# Mutating a nanobody against a fungal UBC core domain

The surface covered by this nanobody had two parts: a helical face, where hydrophobic side chains lay among polar and charged ones, and a neighbouring loop with three consecutive aspartates. The target was a UBC core domain-containing protein from sordariomyceta.

Target sequence: MTKHLQRRLLRDITELQQEPYPSVSLHTRDDDLRRACLVLRPEGWMPMHTTVIFVDRYPLVAPQIMMNTVVNHPNVIGSYICASVLNTFEGYTPSYTLKGIAIQMLSFFNS

Starting nanobody, 113 residues: DVQLVESGGGLVQPGGSLRLSCAASESISRIFFLAWYRQGPGEQRELVAVIIRDGITWYADSVKGRFTISRDNAKNMVYLLMSNLRPEDTAVYYCNRLRRDPWGQGTQVTVSS

Structure prediction before any mutation:
Amino acid sequence: MTKHLQRRLLRDITELQQEPYPSVSLHTRDDDLRRACLVLRPEGWMPMHTTVIFVDRYPLVAPQIMMNTVVNHPNVIGSYICASVLNTFEGYTPSYTLKGIAIQMLSFFNS
Amino acid sequence: DVQLVESGGGLVQPGGSLRLSCAASESISRIFFLAWYRQGPGEQRELVAVIIRDGITWYADSVKGRFTISRDNAKNMVYLLMSNLRPEDTAVYYCNRLRRDPWGQGTQVTVSS
């Protein structure tokens, strides 16, 4: 893992730790910088536990975010979340931080 | 679970320096994130500094340039070197693995003339 990627991940993770956003929490792993648990609490839904994987080309490529909670939503198929903010070639832009992505995902489920 | 015990706090005059220590009960070589937090009177606990296993650091804007986090894996120690201390740095300081329960007792730092 490059030092540039490590610095970006550290900045994304510390942003959420330093400036918590309502209905979003992030839980890191001891042994893996590239994986985290992102918990989303959109209004009207049970808490949603997701796994975030920062792929090698992050932030040029969107992180993989997989749903671990059973969610009855037309755009959630098992662990797959069909949202434009998670699609590198659609709504995702490298300027999003993890916090920015999480906020967009809350809006996605609140709509 | 890794137990982290903070020490080295005390009373210091504005502009002074202090080094906080954090002793781990187990090897920290596998622990990727190590951090210092602080909690002032009537405030929520805030993240102050982070060091990852590879030595890359992050600092809150309020302490950047004045505080230095370091880790010594051979001694199972994490340090926070605080210099040019200000009254607003007065807080209980905690060492943690990035907001994980349980928390230690912390160590009190008081900056007062």
């Amino acid at each position: 893992m490059t030092k540039h990627l490590q610095r970006r991940l550290l900045r994304d993770i510390t942003e959420l730790q330093q400036e918590p956003y309502p209905s979003v929490s992030l839980h890191t792993r001891d042994d893996d910088l590239r994986r985290a648990c992102l918990v989303l609490r959109p209004e009207g839904w049970m808490p949603m536990h997701t796994t975030v994987i920062f792929v090698d080309r992050y932030p040029l490529v969107a992180p993989q975010i997989m749903m671990n909670t059973v969610v009855n939503h037309p755009n959630v198929i098992g662990s797959y979340i069909c949202a434009s903010v998670l699609n590198t070639f659609e709504g995702y832009t490298p300027s999003y931080t993890l916090k920015g992505i999480a906020i967009q995902m809350l809006s996605f489920f609140n709509s | 679970d890794v137990q982290l015990v903070e020490s080295g706090g005390g009373l210091v005059q504005p502009g002074g320096s202090l080094r906080l220590s954090c002793a781990a009960s187990e090897s920290i070589s596998r622990i990727f994130f190590l951090a210092w937090y602080r909690q002032g009177p009537g405030e929520q606990r805030e993240l102050v500094a982070v060091i990852i296993r590879d030595g890359i650091t992050w600092y809150a804007d309020s302490v950047k340039g004045r505080f230095t986090i370091s880790r010594d894996n051979a001694k199972n120690m994490v340090y926070l070197l605080m210099s040019n201390l200000r009254p607003e740095d007065t807080a209980v300081y905690y060492c943690n693995r990035l907001r994980r329960d349980p928390w230690g007792q912390g160590t009190q730092v008081t900056v007062s003339s």

Nobody measured binding here; every structure and outcome came from a prediction model. A script chose the mutations, and each mutant was built on the running best and compared with it. Residues are numbered sequentially along each chain, not by an antibody scheme, and all mutations were in the binder.

## 1. R97S

R97, in CDR3, formed a salt bridge with target D30 in the acidic loop. The way I read the prediction, R97S was a loss for binding. Serine hardly reached D30, and although binder R99 came to rest against that aspartate, it lost its hydrogen bond to target Q17. Binder R100 also lost its bonds to target T28 and D30, suggesting that the change unsettled much of CDR3.

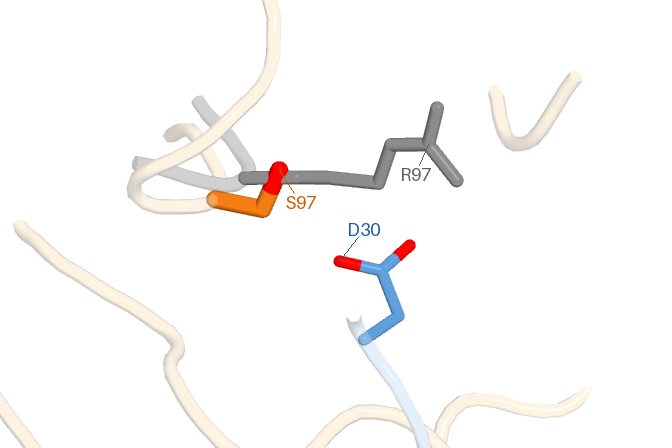
R97S beside target D30, with the old side chain gray, the new one orange and the target's residues blue. In every panel, a dashed line is a polar contact in that particular model; only those that persist from model to model count as bonds in the text.

## 2. W58Y

W58, in CDR2, lay along the target helix against L10, T14 and Q18. The predicted outcome of W58Y was a loss of binding. Tyrosine kept the first two contacts but missed Q18, probably because its smaller ring spanned less of the helix.

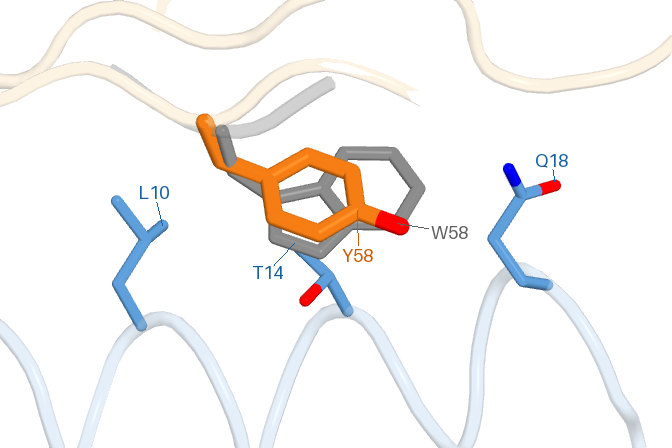
W58Y with target L10, T14 and Q18.

## 3. R30H

The binder's R30, in CDR1, only grazed the target's D30 and D31. Relative to the running best, R30H made the modelled interaction neither stronger nor weaker, and it was not kept. Histidine still brushed D30. The arginine had apparently been too peripheral for its charge to matter much.

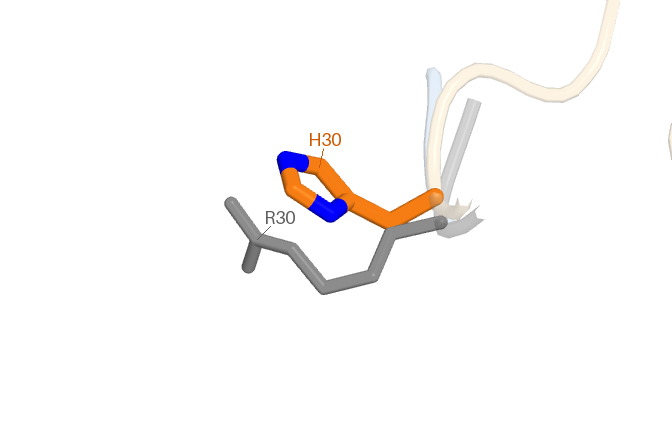
R30H, with no target residue near enough to be drawn.

## 4. I52L

I52, in CDR2, sat against target Q6 and L10. I52L had a neutral influence on predicted binding and was set aside. Leucine touched only L10, while binder F33 slipped off L10 and binder D54 stopped packing against Q6. A hydrophobic residue of equal size seemed an adequate substitute despite these losses.

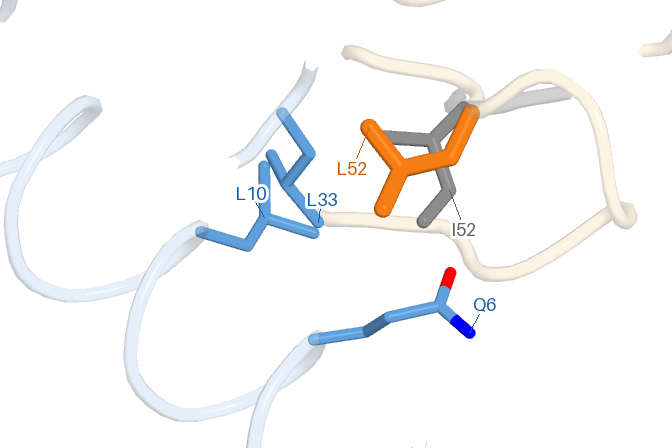
I52L with target Q6, L10 and L33.

## 5. I56V

I56, also in CDR2, rested on target Q6 and R7. The model said I56V left the interface intact, so the starting design remained the running best. Valine reached both residues, which suggested that isoleucine's extra carbon contributed little.

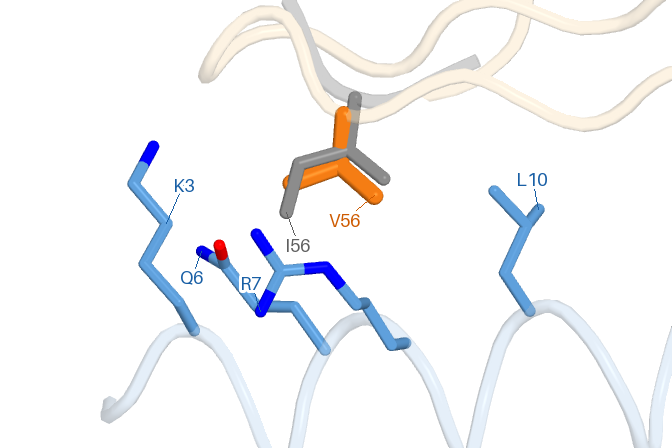
I56V with target K3, Q6, R7 and L10.

## 6. F32H

F32, in CDR1, leaned on target L33, and its backbone was hydrogen-bonded to that of target D30. As I saw it, F32H was a predicted gain for binding, and it became the running best. Histidine preserved both interactions and added packing against the target's D30, D31 and D32. A polar ring probably suited this acidic loop better than a phenyl group did.

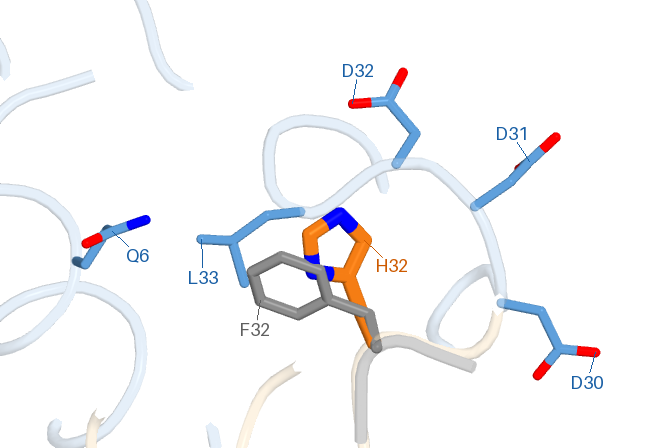
F32H with target Q6, D30, D31, D32 and L33.

## 7. L98V

In the new running best, L98 of CDR3 contacted target T28. The computed outcome of L98V was a loss of binding. Valine lay against target Q17 instead. With CDR3 arranged as it was, the shorter side chain may have traded a useful contact for a poorer one.

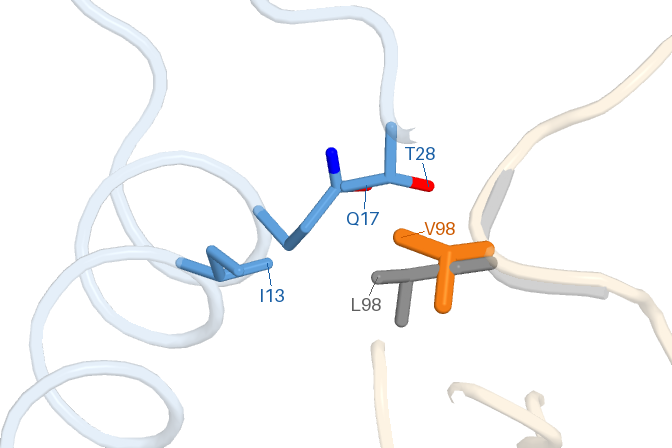
L98V with target I13, Q17 and T28.

## 8. I52H and I56Q

This mutant replaced two CDR2 isoleucines: I52, which touched target Q6 and L10, and I56, which touched target K3, Q6 and R7. Relative to the running best, I52H with I56Q made the predicted interaction far weaker. The model could not place the binder reliably, leaving no new contacts to interpret. Lost hydrophobic packing on the helix was a plausible cause, but neither mutation could be blamed individually.

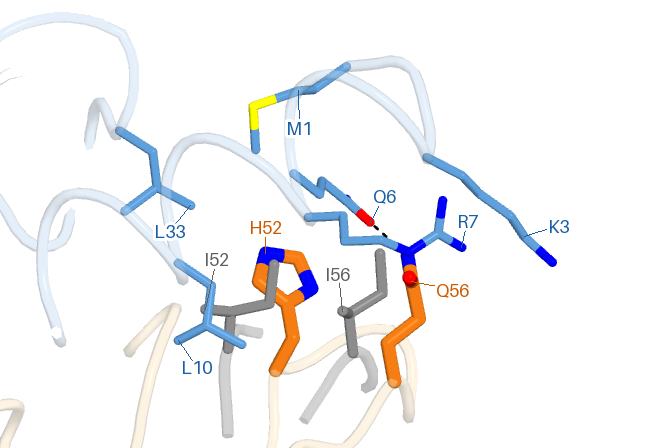
I52H and I56Q with target M1, K3, Q6, R7, L10 and L33.

## 9. R97S

R97S came up again, now in the presence of H32, with R97 still salt-bridged to target D30. The mutation strongly disfavored binding in the model. Serine again made only glancing contact with D30. Binder R99 took over the salt bridge and binder L98 gained a backbone hydrogen bond to target Q17. However, hydrogen bonds from binder W58 to target T14, and from R99 and R100 to the target backbone, disappeared. The replacement salt bridge apparently could not offset the wider disturbance.

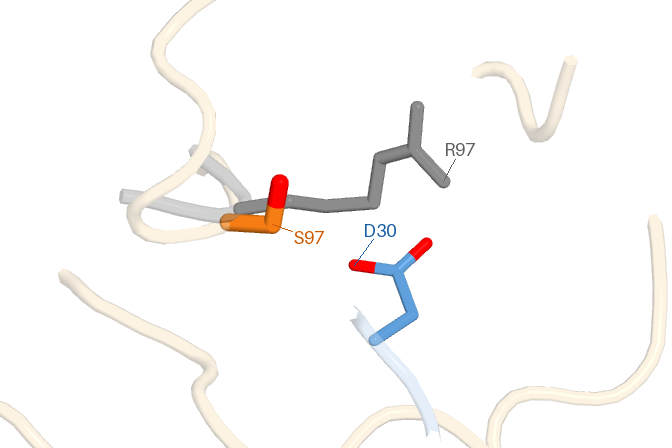
R97S with target D30.

## 10. D101G

D101, in CDR3, had no consistent contact with the target. The model said D101G weakened the interface. Glycine made no steady contact either, and binder L98 picked up target I13, but R99 and R100 lost their hydrogen bonds to the target backbone, and R100 its salt bridge to target D30. I suspected that a flexible glycine left these two binder arginines less well positioned.

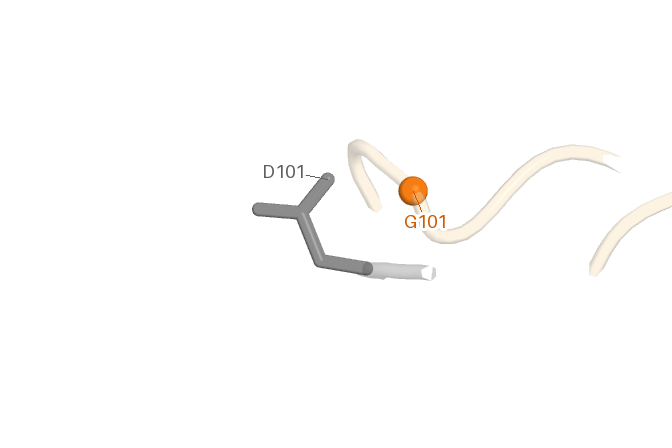
D101G, with no target residue close enough to appear.

## 11. L34M and I52T

L34, in CDR1, made no lasting target contact, whereas I52 touched target Q6 and L10. To my eye, L34M with I52T was a non-event for predicted binding, and the pair was not carried forward. M34 stayed out of the interface, while T52 kept L10 and hydrogen-bonded to Q6. Framework residue L47 of the binder gained contact with target Q17 as R99 lost its bond to that residue's backbone. The gains and losses may have cancelled.

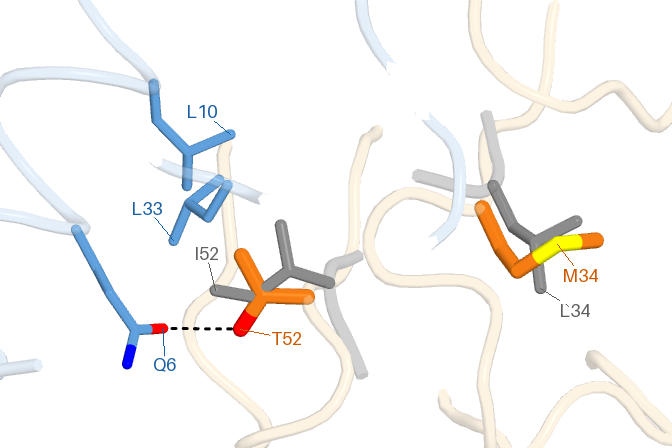
L34M and I52T with target Q6, L10 and L33.

## 12. R99L

R99, in CDR3, hydrogen-bonded to both the side chain and the backbone of target Q17. The modelled outcome of R99L was a loss of binding. Leucine settled against target Q17 and L26, and binder L98 reached target I13. A leucine side chain cannot donate hydrogen bonds, and the added packing seemed an insufficient replacement.

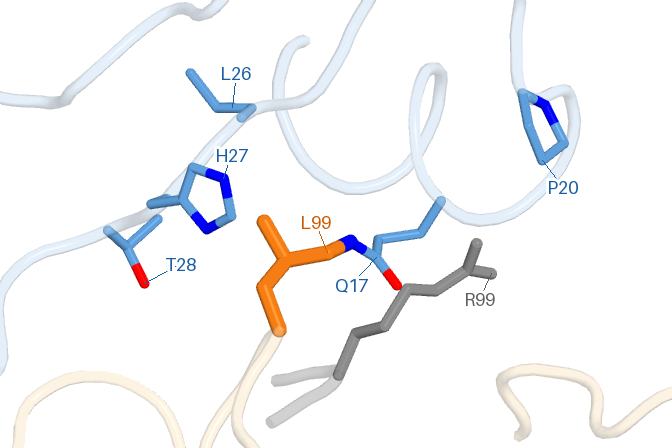
R99L with target Q17, P20, L26, H27 and T28.

## 13. R100H

R100, next along CDR3, formed a salt bridge with target D30 and a hydrogen bond to the backbone of target T28. Compared with the running best, R100H made the predicted interaction weaker. Histidine found no steady partner, and binder R99 lost its bond to the backbone of target Q17. Being shorter and mostly uncharged, histidine probably could not fill either of the arginine's roles.

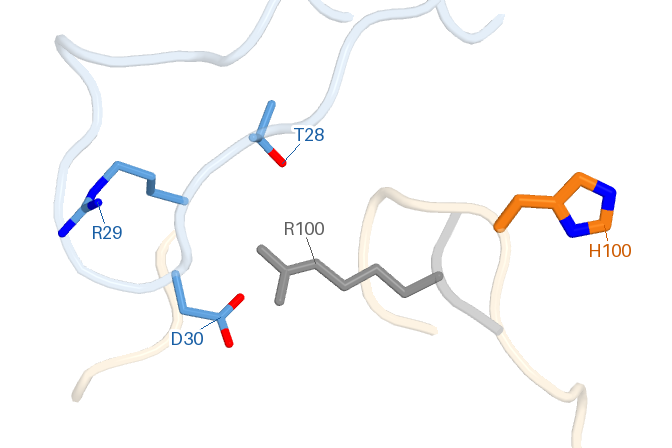
R100H with target T28, R29 and D30.

## 14. W58T

Binder W58 covered target L10, T14 and Q18, and in this background also hydrogen-bonded to T14. W58T disfavored predicted binding. Threonine retained packing with L10 and T14 but lost Q18 and the hydrogen bond. As with tyrosine, the likely shortcoming was reach along the helix.

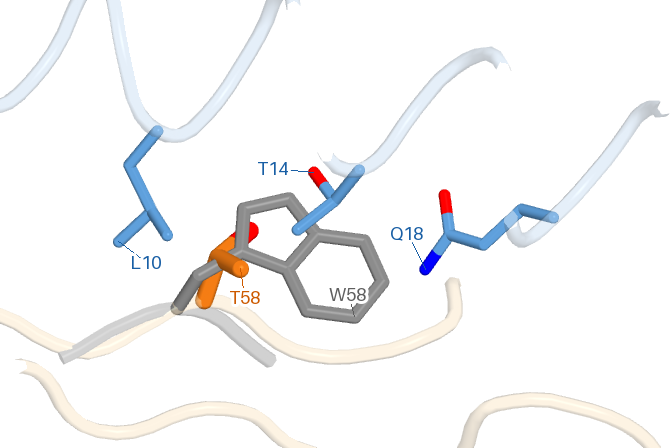
W58T with target L10, T14 and Q18.

## 15. I52T and R97S

Here I52T altered the CDR2 residue lying against target Q6 and L10, while R97S removed a CDR3 salt bridge to target D30. The model said the pair strengthened the interface, and both joined F32H in the running best.

T52 hydrogen-bonded to Q6 and still touched L10, and this time S97 hydrogen-bonded to D30. Binder L98 gained packing with target I13 and a backbone hydrogen bond to target Q17, while binder R99 let go of the Q17 backbone and lay against D30. Binder H32 and F33 lost contact with target D32 and T28, respectively.

On the same background, R97S alone had fared far worse, and I52T had been neutral alongside L34M, so the benefit seemed to belong to the combination. The contacts did not explain how the two sites were coupled.

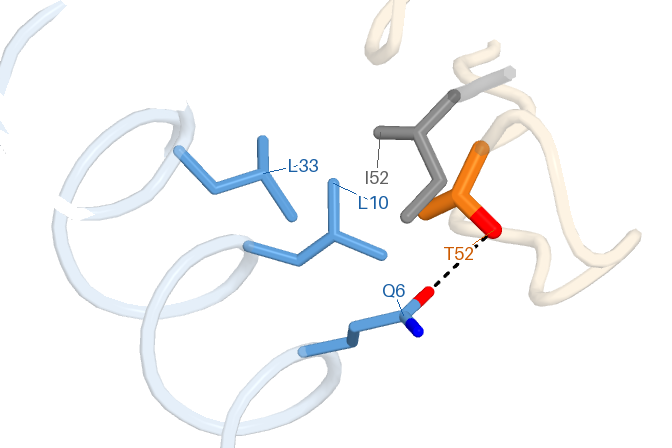
I52T with target Q6, L10 and L33.

## 16. I31K

I31, in CDR1, rested against target D30. On my reading of the model, I31K was a large loss for binding. Lysine kept the contact and added a salt bridge to D30, but binder S97 lost its hydrogen bond to that aspartate, and binder R100 came away from target Q17. Lysine may have competed for a carboxylate that was already well partnered.

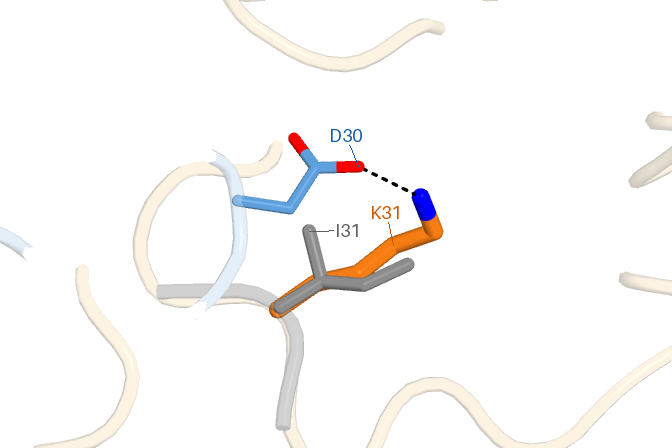
I31K with target D30.

## 17. L98V

L98V returned in a design carrying T52 and S97, where L98 touched target I13 and made backbone hydrogen bonds to target Q17 and T28. The predicted outcome was a gain in binding, and this mutant became the running best. Valine kept the I13 and Q17 interactions, though not the bond to T28. Binder H32 gained contact with target M1 and a hydrogen bond to the backbone of target D31, and binder F33 reached target L9. Binder D101 also no longer sat near the like charge of target D30. The smaller residue perhaps let the rearranged loops seat better, which would explain why the same mutation had hurt earlier.

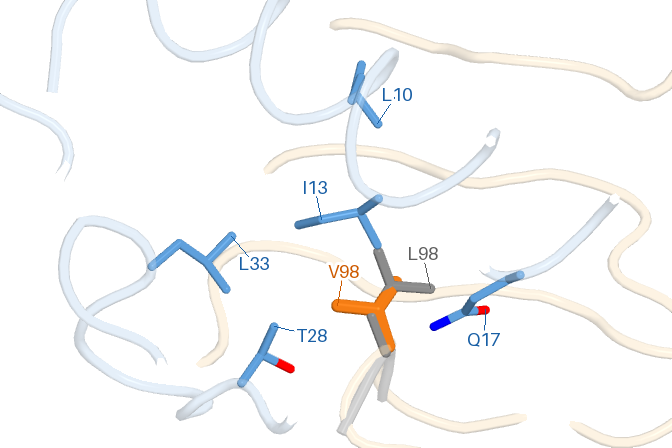
L98V with target L10, I13, Q17, T28 and L33.

## 18. F33Q

The binder's F33, in CDR1, nestled among the target's L9, L10, I13 and L33. Relative to the running best, F33Q made the computed interaction far weaker. No dependable binding arrangement emerged. Most likely, a flexible polar amide could not replace an aromatic ring on this hydrophobic patch.

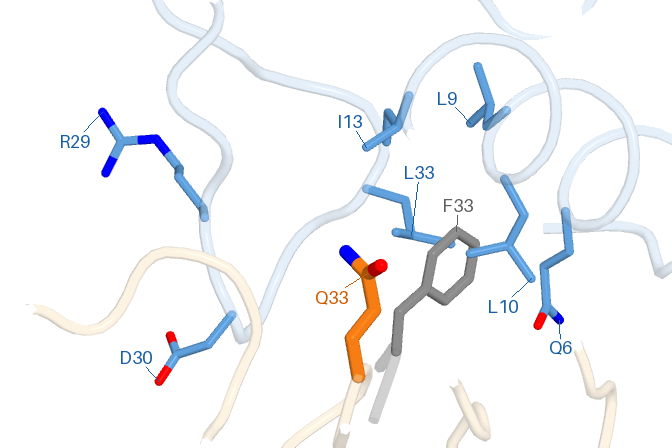
F33Q with nearby target residues, including L9, L10, I13 and L33.

## The final design

The best design overall was mutant 17, carrying F32H, I52T, R97S and L98V. It fared far better than the starting nanobody in the predictions, and its interface was modelled with confidence.

Final sequence: DVQLVESGGGLVQPGGSLRLSCAASESISRIHFLAWYRQGPGEQRELVAVITRDGITWYADSVKGRFTISRDNAKNMVYLLMSNLRPEDTAVYYCNSVRRDPWGQGTQVTVSS

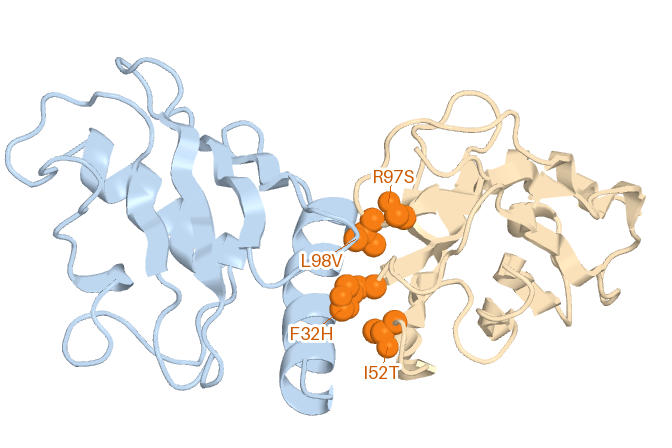
The whole final complex, with the target pale blue, the binder pale orange and the side chains that differ from the start as orange spheres.

## What this target wants from a binder

Along the helix, the predictions favored two binder aromatics: F33 on the hydrophobic patch around target L10 and I13, and W58 stretching from target L10 to Q18. Binder position 56 accepted isoleucine or valine, and position 52 accepted isoleucine, leucine or, in the combinations tried, a threonine bonded to target Q6.

At the acidic loop, they favored well-placed polar groups: histidine at binder position 32, and at 97 a partner for target D30, either arginine or, alongside T52, serine. Arginines at binder positions 99 and 100 were preferred to the replacements tried, although their partners shifted, with R99 ending on target D30 and R100 on target Q17. Valine at 98 was favored only once T52 and S97 were present.

The changes to avoid, by these predictions, were glutamine at binder position 33, smaller residues at 58, histidine at 52 together with glutamine at 56, glycine at 101, and lysine at 31, even though that lysine offered the acidic loop another salt bridge.